# Shaping a nanobody interface against a SnoaL-like domain protein

The target was a SnoaL-like domain protein from an unclassified Amycolatopsis: METVAEQFNARINAHDLTGLGRLMSDDHRFVDTGGNVVAGKRACLAAWSEFFVAFPEYRNVVDSVTTEGSRISITGHSICPGHPALEGPARWTAVISADELVAEWHVQQG

The starting nanobody, numbered sequentially rather than by an antibody scheme, was: DVQLVESGGGLVQPGGSLRLSCAASGDDFVPLTVGWYRQAPGKQRELVATIRIMYPPEYADSVKGRFTISRDNAKNTVYLQMNSLRPEDTAVYYCNAKRYVSRDDTEDYWGQGTLVTVSS

The predicted pose of the binder on its target:
Amino acid sequence: METVAEQFNARINAHDLTGLGRLMSDDHRFVDTGGNVVAGKRACLAAWSEFFVAFPEYRNVVDSVTTEGSRISITGHSICPGHPALEGPARWTAVISADELVAEWHVQQG
Amino acid sequence: DVQLVESGGGLVQPGGSLRLSCAASGDDFVPLTVGWYRQAPGKQRELVATIRIMYPPEYADSVKGRFTISRDNAKNTVYLQMNSLRPEDTAVYYCNAKRYVSRDDTEDYWGQGTLVTVSS
């Protein structure tokens, strides 16, 4: 049975905005590799929409998953042909709300 | 429907610092790429710095180590911190946001500019 963080990543790989929205808390936050924060579910979905248009071949490959309380960490790497700055080892951390939704998705280079 | 408004320009002595701000309208406007350009009198507009989601910031060679671009998406604001200013940095500074409409096409949004004068 997949964790909610793994389900969230599967929606990223599918470029599935509707599925992402269903897994986000209303106060959802996205934190990118540079520490840039996008706050709010609507703003995050708008940002994902543009990202999928710009990088239609982007996907994350999962190697391992660790759960510590309300935090689920995924390690792996990202693939995006033609865009080396988006590729390579990464860590994704999901903060899970009491309602079992993703309250924060944080991307770090691995 | 998207408006960019620059602020923070002014007169400063060589070696001084200024922080430019670019505020964007709308809660849902989080463009993938934001940048600062500048245009000195009689010169062509040139790229100064860009910041793109998931990418490291990029800088023109003439400003590396002195200028820092950052963004605060909660405030719909992009900043350019300019340190160790030189007379050559005198220009009107423009904010630009690029929203991808396909892999190779963007919609560009421009502010009206803010004047920076570096003079002793």
């Amino acid at each position: 049975m997949e964790t909610v963080a793994e389900q969230f990543n599967a929606r990223i790989n599918a470029h599935d905005l509707t599925g992402l929205g269903r897994l986000m808390s209303d106060d959802h936050r996205f934190v990118d590799t540079g520490g840039n924060v996008v706050a709010g579910k609507r703003a995050c979905l708008a940002a994902w929409s543009e990202f999928f248009v710009a990088f239609p071949e982007y996907r994350n490959v999962v190697d391992s998953v660790t759960t510590e309380g309300s935090r689920i960490s995924i390690t792996g790497h990202s693939i995006c042909p033609g865009h080396p700055a988006l590729e390579g080892p990464a860590r994704w951390t999901a903060v899970i709300s009491a309602d079992e939704l993703v309250a924060e998705w944080h991307v770090q280079q691995g | 429907d998207v408006q960019l408004v620059e602020s923070g320009g002014g007169l400063v002595q060589p070696g001084g610092s200024l922080r430019l701000s670019c505020a964007a309208s709308g809660d849902d406007f989080v463009p993938l790429t934001v940048g600062w350009y500048r245009q000195a009198p009689g010169k062509q507009r040139e790229l100064v710095a860009t910041i793109r989601i998931m990418y490291p910031p990029e800088y023109a060679d003439s400003v590396k180590g002195r200028f820092t671009i950052s963004r605060d998406n909660a405030k719909n604001t992009v900043y350019l911190q300019m340190n160790s200013l030189r007379p050559e940095d005198t220009a009107v500074y423009y904010c630009n946001a690029k929203r991808y409409v396909s892999r190779d096409d963007t919609e560009d949004y421009w502010g009206q500019g803010t004047l920076v004068t570096v003079s002793s």

All structures and binding effects described here were computed, not measured.

## The CDR loops against the target's helices and strands

The first design combined D27N+L32D+R99L. In CDR1, D27 had no steady partner, while L32 lay against target E50 and F55 and made a backbone hydrogen bond to E50. CDR3 residue R99 also met target E50. The combination was predicted to weaken binding greatly, and no reliable pose emerged. Placing an aspartate beside a glutamate while removing a nearby positive charge may have caused repulsion.

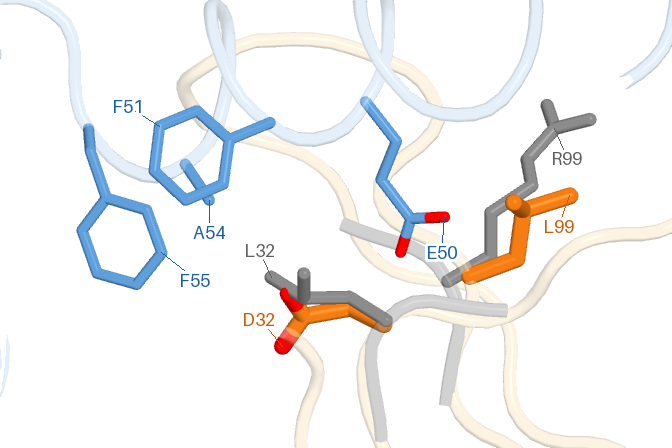
Binder L32D+R99L is overlaid on the earlier pose near target E50, F51 and F55, with old side chains gray, new ones orange and target residues blue. These views use one predicted model apiece and draw its polar contacts as dashes; only those that persist from model to model count as bonds in the text.

Next came I51L+I53F+Y55R in CDR2. Binder I51 grazed target N36, and I53 grazed target F30 and D32. Binder Y55 rested on target F55, A85 and L86 and hydrogen-bonded to H83. This design came out ahead in the prediction, and all three substitutions were carried forward. Binder L51 now packed against target N36, R55 kept target A85, and F53 reached target F30, A47, W48 and F51. The ring plausibly filled an aromatic pocket that isoleucine could not, though its contribution was not isolated.

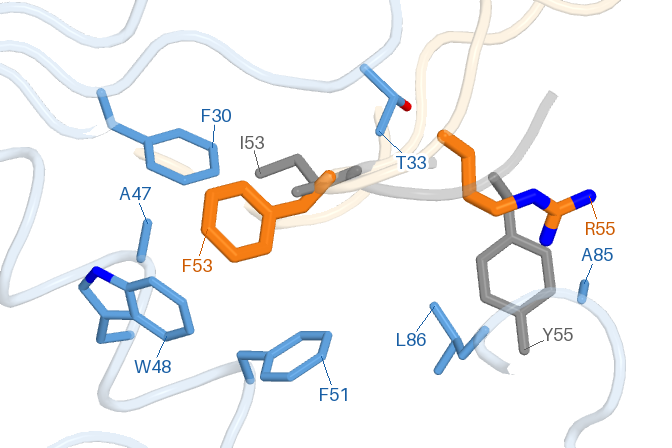
Binder I53F+Y55R is shown with target F30, W48, F51, A85 and L86.

P57K replaced a CDR2 proline that only brushed target G34 and N36. It was predicted to improve binding and was kept. The lysine touched the same residues just as lightly, while binder R55 gained contact with target F55. Removing proline may have let the loop settle, but the local contacts did not explain the gain.

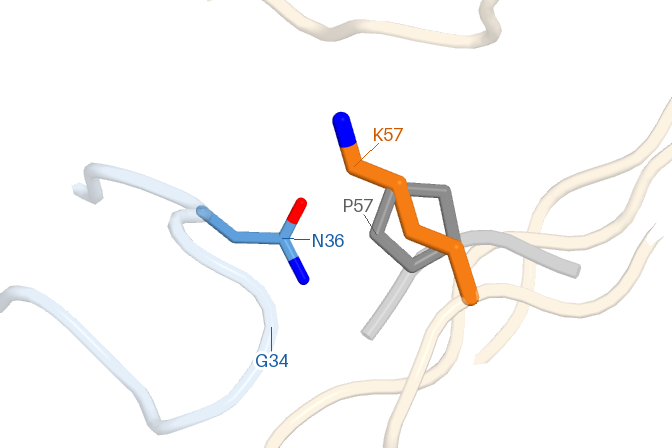
Binder P57K is shown beside target G34 and N36.

M54L altered a CDR2 residue that lay against target F30 and F51, with backbone hydrogen bonds to target D32 and T33. Predicted binding was essentially unchanged, so methionine stayed. Leucine contacted target F30, W48, F51 and V107 and kept the bond to D32, suggesting that a similarly sized hydrophobic side chain could do the same job.

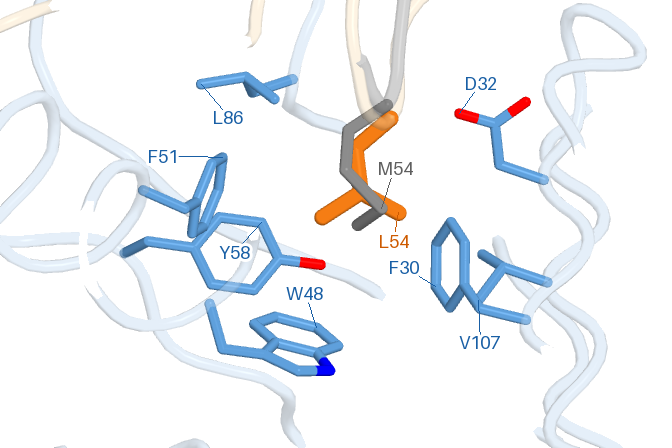
Binder M54L is shown among target F30, D32, W48, F51 and V107.

L32R+F53V+R103E spanned all three loops. Binder L32 had contacted target E50 and F51, and F53 had sat against target F30, A47 and F51. Binder R103 had met target V53 and P56 and formed a salt bridge with E57. The design underperformed badly in silico and could not be placed with confidence. Possible causes included lost hydrophobic packing and a new negative charge facing target E57.

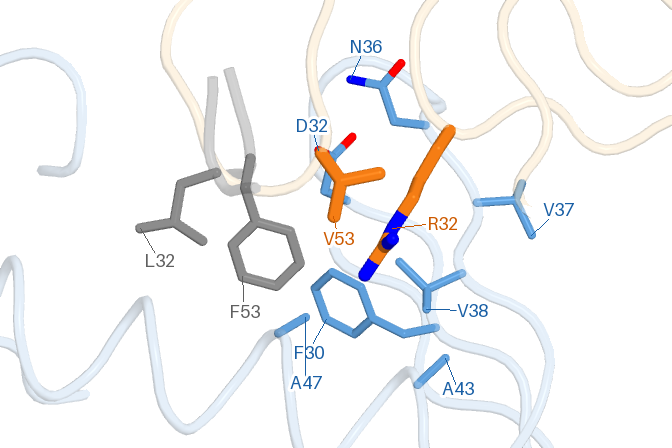
Binder L32R+F53V is shown with target F30, D32, V38 and A47.

F53M+M54Q changed the neighboring CDR2 residues that both pressed against target F30 and F51. The pair was predicted to impair binding severely. Binder M53 contacted target F30, D32 and V38, while Q54 kept target F30 and the backbone bond to D32. Neither packed against target F51. Losing a ring and adding a polar amide probably suited this hydrophobic pocket poorly.

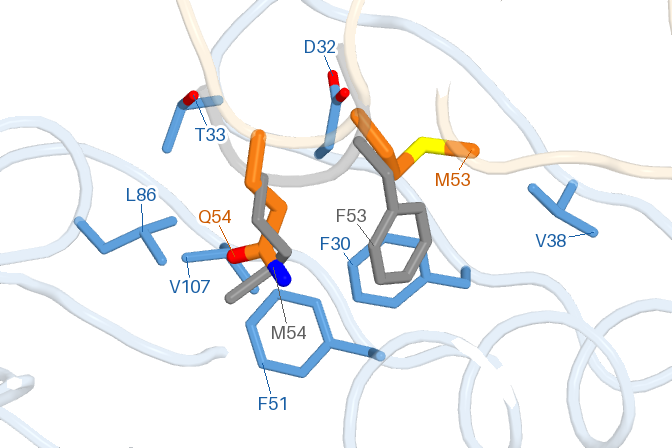
Binder F53M+M54Q is shown with target F30, D32, V38 and F51.

## CDR3 near target E50 and V53

V101I enlarged a CDR3 residue that scarcely reached target V53. It came out about level with the best design so far and was not kept. Isoleucine made the same glancing contact, so its extra carbon apparently found nothing to fill.

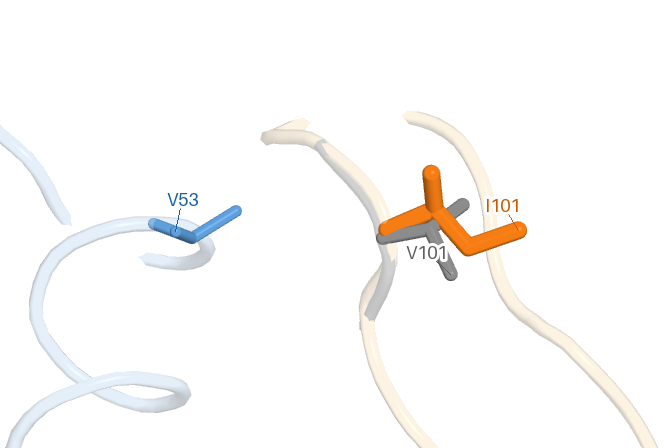
Binder V101I is shown next to target V53.

K98N removed a CDR3 charge at the fringe of target E50. The prediction hardly moved, and lysine stayed. Asparagine was equally peripheral, suggesting that a charge this loosely engaged added little.

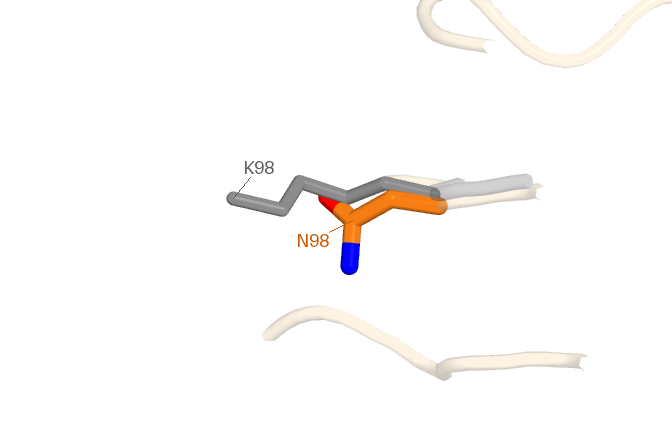
Binder K98N is shown with no target residue close enough to be drawn.

## CDR2 and the patch around target A85 and L86

R55F+P56K returned to CDR2. Binder R55 had lain across target F55, A85 and L86, while P56 only skimmed target Q109. The pair was predicted to strengthen binding and joined the best design so far. Binder F55 covered the same patch, K56 met target T33, and binder F53 and M54 gained contact with target W48, although M54 lost its backbone bond to target T33. Phenylalanine probably matched the nonpolar patch better than arginine, but the lysine may also have helped.

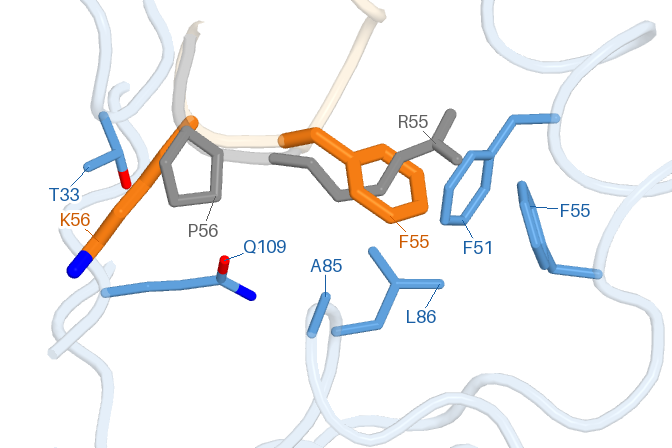
Binder R55F+P56K is shown with target T33, F55, A85, L86 and Q109.

In F55I+R99K+Y100D, the binder's F55 had covered that patch, while its CDR3 residues R99 and Y100 had leaned on target E50. Binder Y100 also touched target A54 and made a backbone hydrogen bond to E50. The design fell far behind in the prediction, with no dependable pose. An aspartate near target E50 and the loss of two aromatic rings were plausible liabilities.

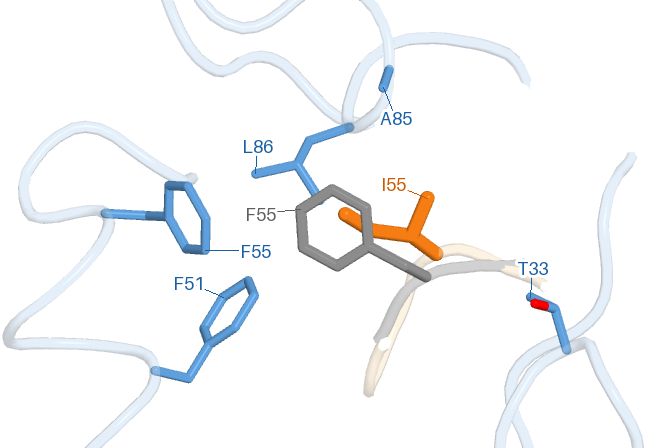
Binder F55I is shown with target F51, F55, A85 and L86.

F55M+R99L+R103L replaced the same binder ring along with the arginines resting on target E50 and P56. Binding was predicted to weaken sharply. Yet each new side chain kept its predecessor's packing partners, and binder M55 added a backbone bond to target G34, while F53 lost target V38. These contacts explained little. Removing two positive charges near target E50 and E57 might have mattered.

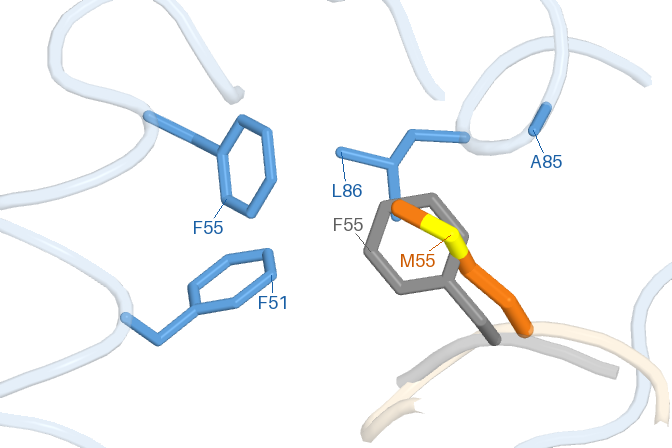
Binder F55M is shown against target F51, F55, A85 and L86.

## Around target E50, N36 and F30

L32I+L51V+R52G followed. Binder L32 had engaged target E50 and F51, L51 had rested on target N36, and R52 in CDR2 had only brushed target D32. The design underperformed by a wide margin in silico. Binder I32 kept the packing but lost the backbone bond to target E50, and V51 had no steady contact. Some contacts formed elsewhere, but the salt bridge to target R42 and some packing on V38 disappeared. Beta-branched side chains and a flexible glycine may have shifted the loops.

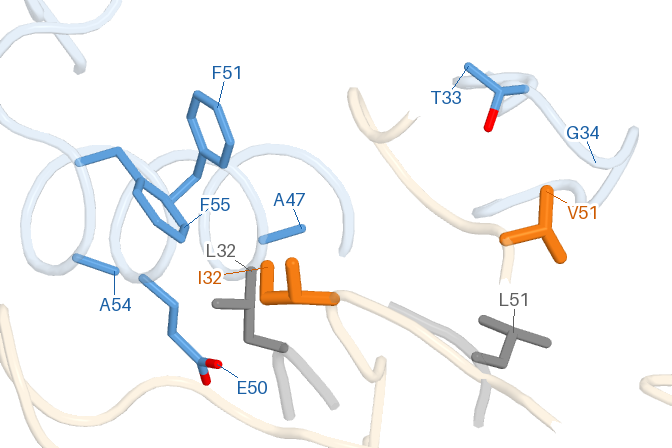
Binder L32I+L51V is shown with target T33, G34, E50 and F51.

F53I+F55R restored earlier residues in place of two binder rings, one among target F30, V38, A47, W48 and F51, the other on target F55, A85 and L86. It was predicted to impair binding. Binder I53 hardly reached the pocket, and R55 kept target A85 and L86 but lost target F55. This supported a role for aromatic packing, without separating the two positions.

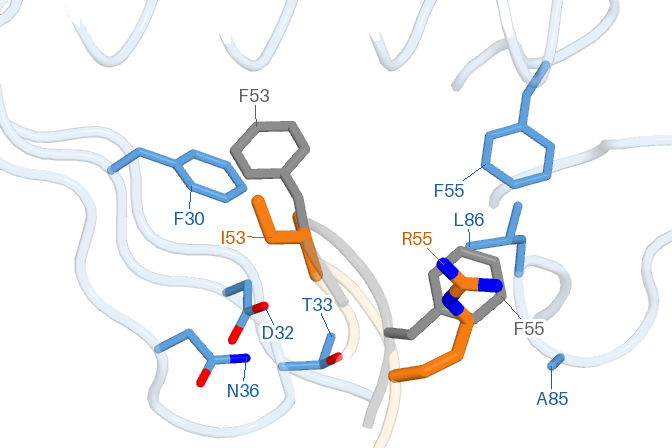
Binder F53I+F55R is shown with target F30, D32, F55, A85 and L86.

P31R replaced a CDR1 proline that made only slight contact with target E50. This single substitution came out far behind in the prediction. Arginine packed against target A46 and E50, but neighboring binder L32 lost its backbone bond to target E50 and its contact with F51. Proline probably held the loop in a shape worth more than the added contacts.

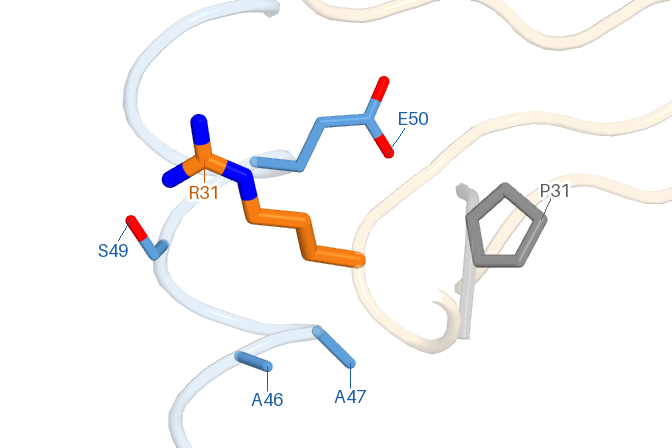
Binder P31R is shown beside target A46, A47, S49 and E50.

L32S+L51D exchanged two binder leucines, the first lying on target E50 and F51 and the second on target N36. The pair was predicted to weaken binding markedly. Binder S32 hydrogen-bonded to target E50 but lost F51. Binder D51 bonded to target N36 but sat close to the negative charge of target D32. The new bonds apparently could not offset lost packing and repulsion.

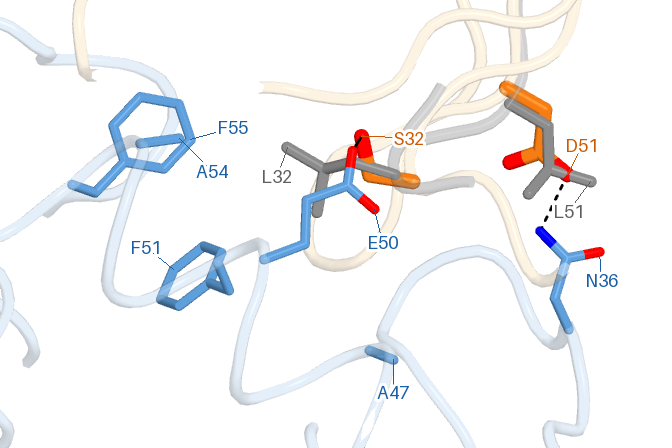
Binder L32S+L51D is shown with target N36, E50 and F51.

L51S changed only the binder leucine on target N36. It, too, underperformed heavily in silico. Serine formed a hydrogen bond to target N36, while framework residue N73 traded its contacts with target V38 and A39 for a bond to V37. Leucine's bulk seemed to help seat the binder along this strand, consistent with the designs carrying valine or aspartate here.

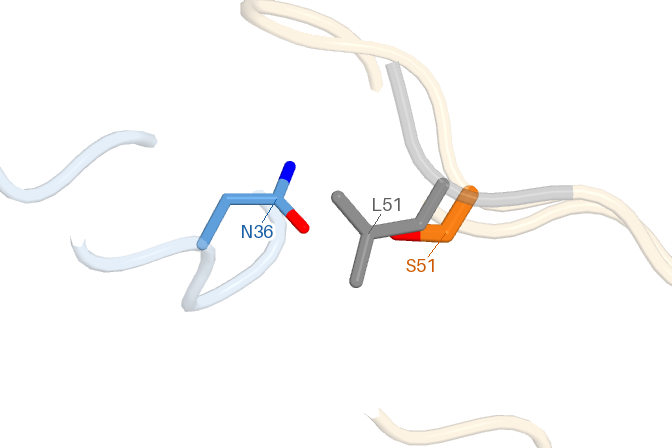
Binder L51S is shown next to target N36.

F53H+Y100G altered the binder ring in the aromatic pocket and the CDR3 tyrosine on target E50 and A54. It was predicted to impair binding greatly and gave no trustworthy pose. Histidine is smaller and more polar than phenylalanine, and glycine has no side chain to pack, so either could have been responsible.

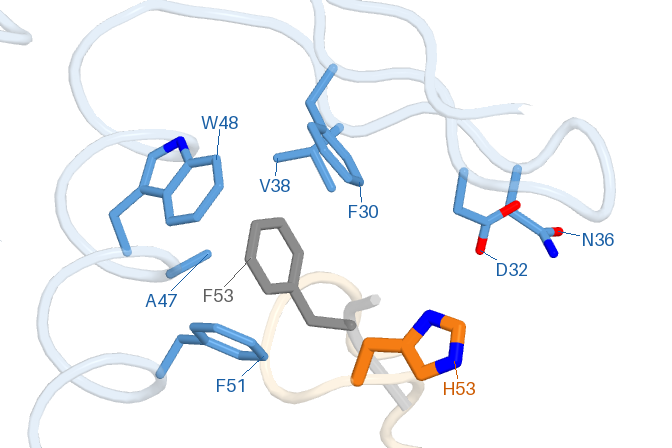
Binder F53H is shown among target F30, V38, A47, W48 and F51.

## CDR1 at target R42

D28I replaced a CDR1 aspartate that lay against target R42 and formed a salt bridge with it. Predicted binding stayed about the same, and aspartate was retained. Isoleucine preserved the packing without the charge pair, suggesting that this salt bridge was dispensable.

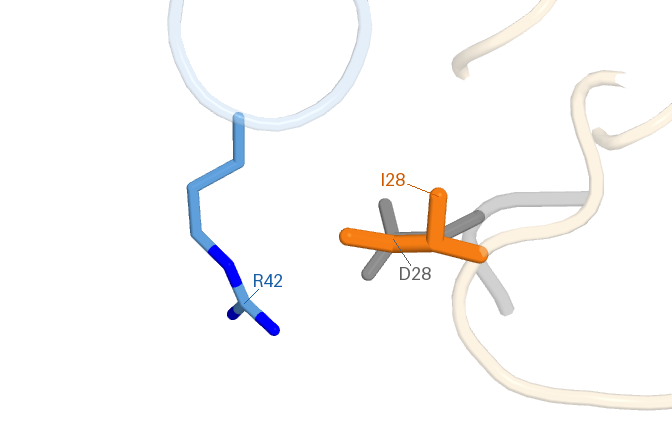
Binder D28I is shown beside target R42.

## The whole interface

The best design overall carried I51L+I53F+Y55F+P56K+P57K, all in CDR2. It came out far ahead of the starting nanobody in the prediction, with a confidently modelled interface.

Its sequence was: DVQLVESGGGLVQPGGSLRLSCAASGDDFVPLTVGWYRQAPGKQRELVATLRFMFKKEYADSVKGRFTISRDNAKNTVYLQMNSLRPEDTAVYYCNAKRYVSRDDTEDYWGQGTLVTVSS

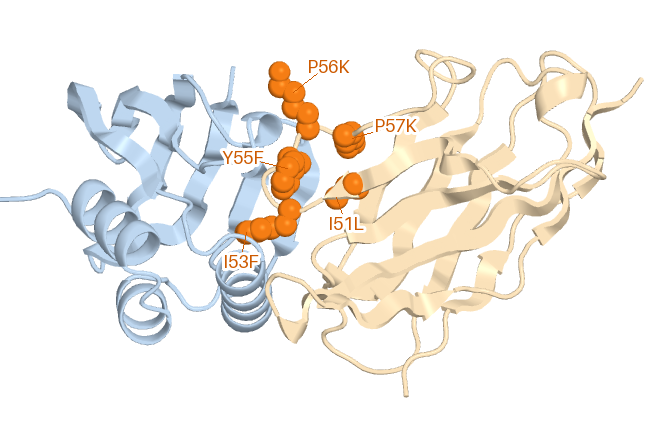
The final complex is shown with the target pale blue, the binder pale orange and side chains that differ from the start as orange spheres.

The predictions favored a hydrophobic CDR2 at the heart of the interface. Binder position 53 did best with phenylalanine among target F30, W48 and F51, and position 54 accepted methionine or leucine beside it. The leading design also placed phenylalanine at 55 over target F55, A85 and L86, and leucine at 51 against target N36. Lysine was favored over proline at binder position 57, while lysine at 56 was tested only with another substitution.

Outside CDR2, the predictions favored keeping binder P31 and L32, with the leucine's backbone bond to target E50. They also supported keeping binder R99, Y100 and R103, though that evidence came only from combined substitutions. Binder positions 28, 98 and 101 tolerated the changes tried. The predictions disfavored designs that put small or polar residues in the hydrophobic core, brought acidic side chains near target D32, E50 or E57, or gained a local contact while disturbing the loop around it.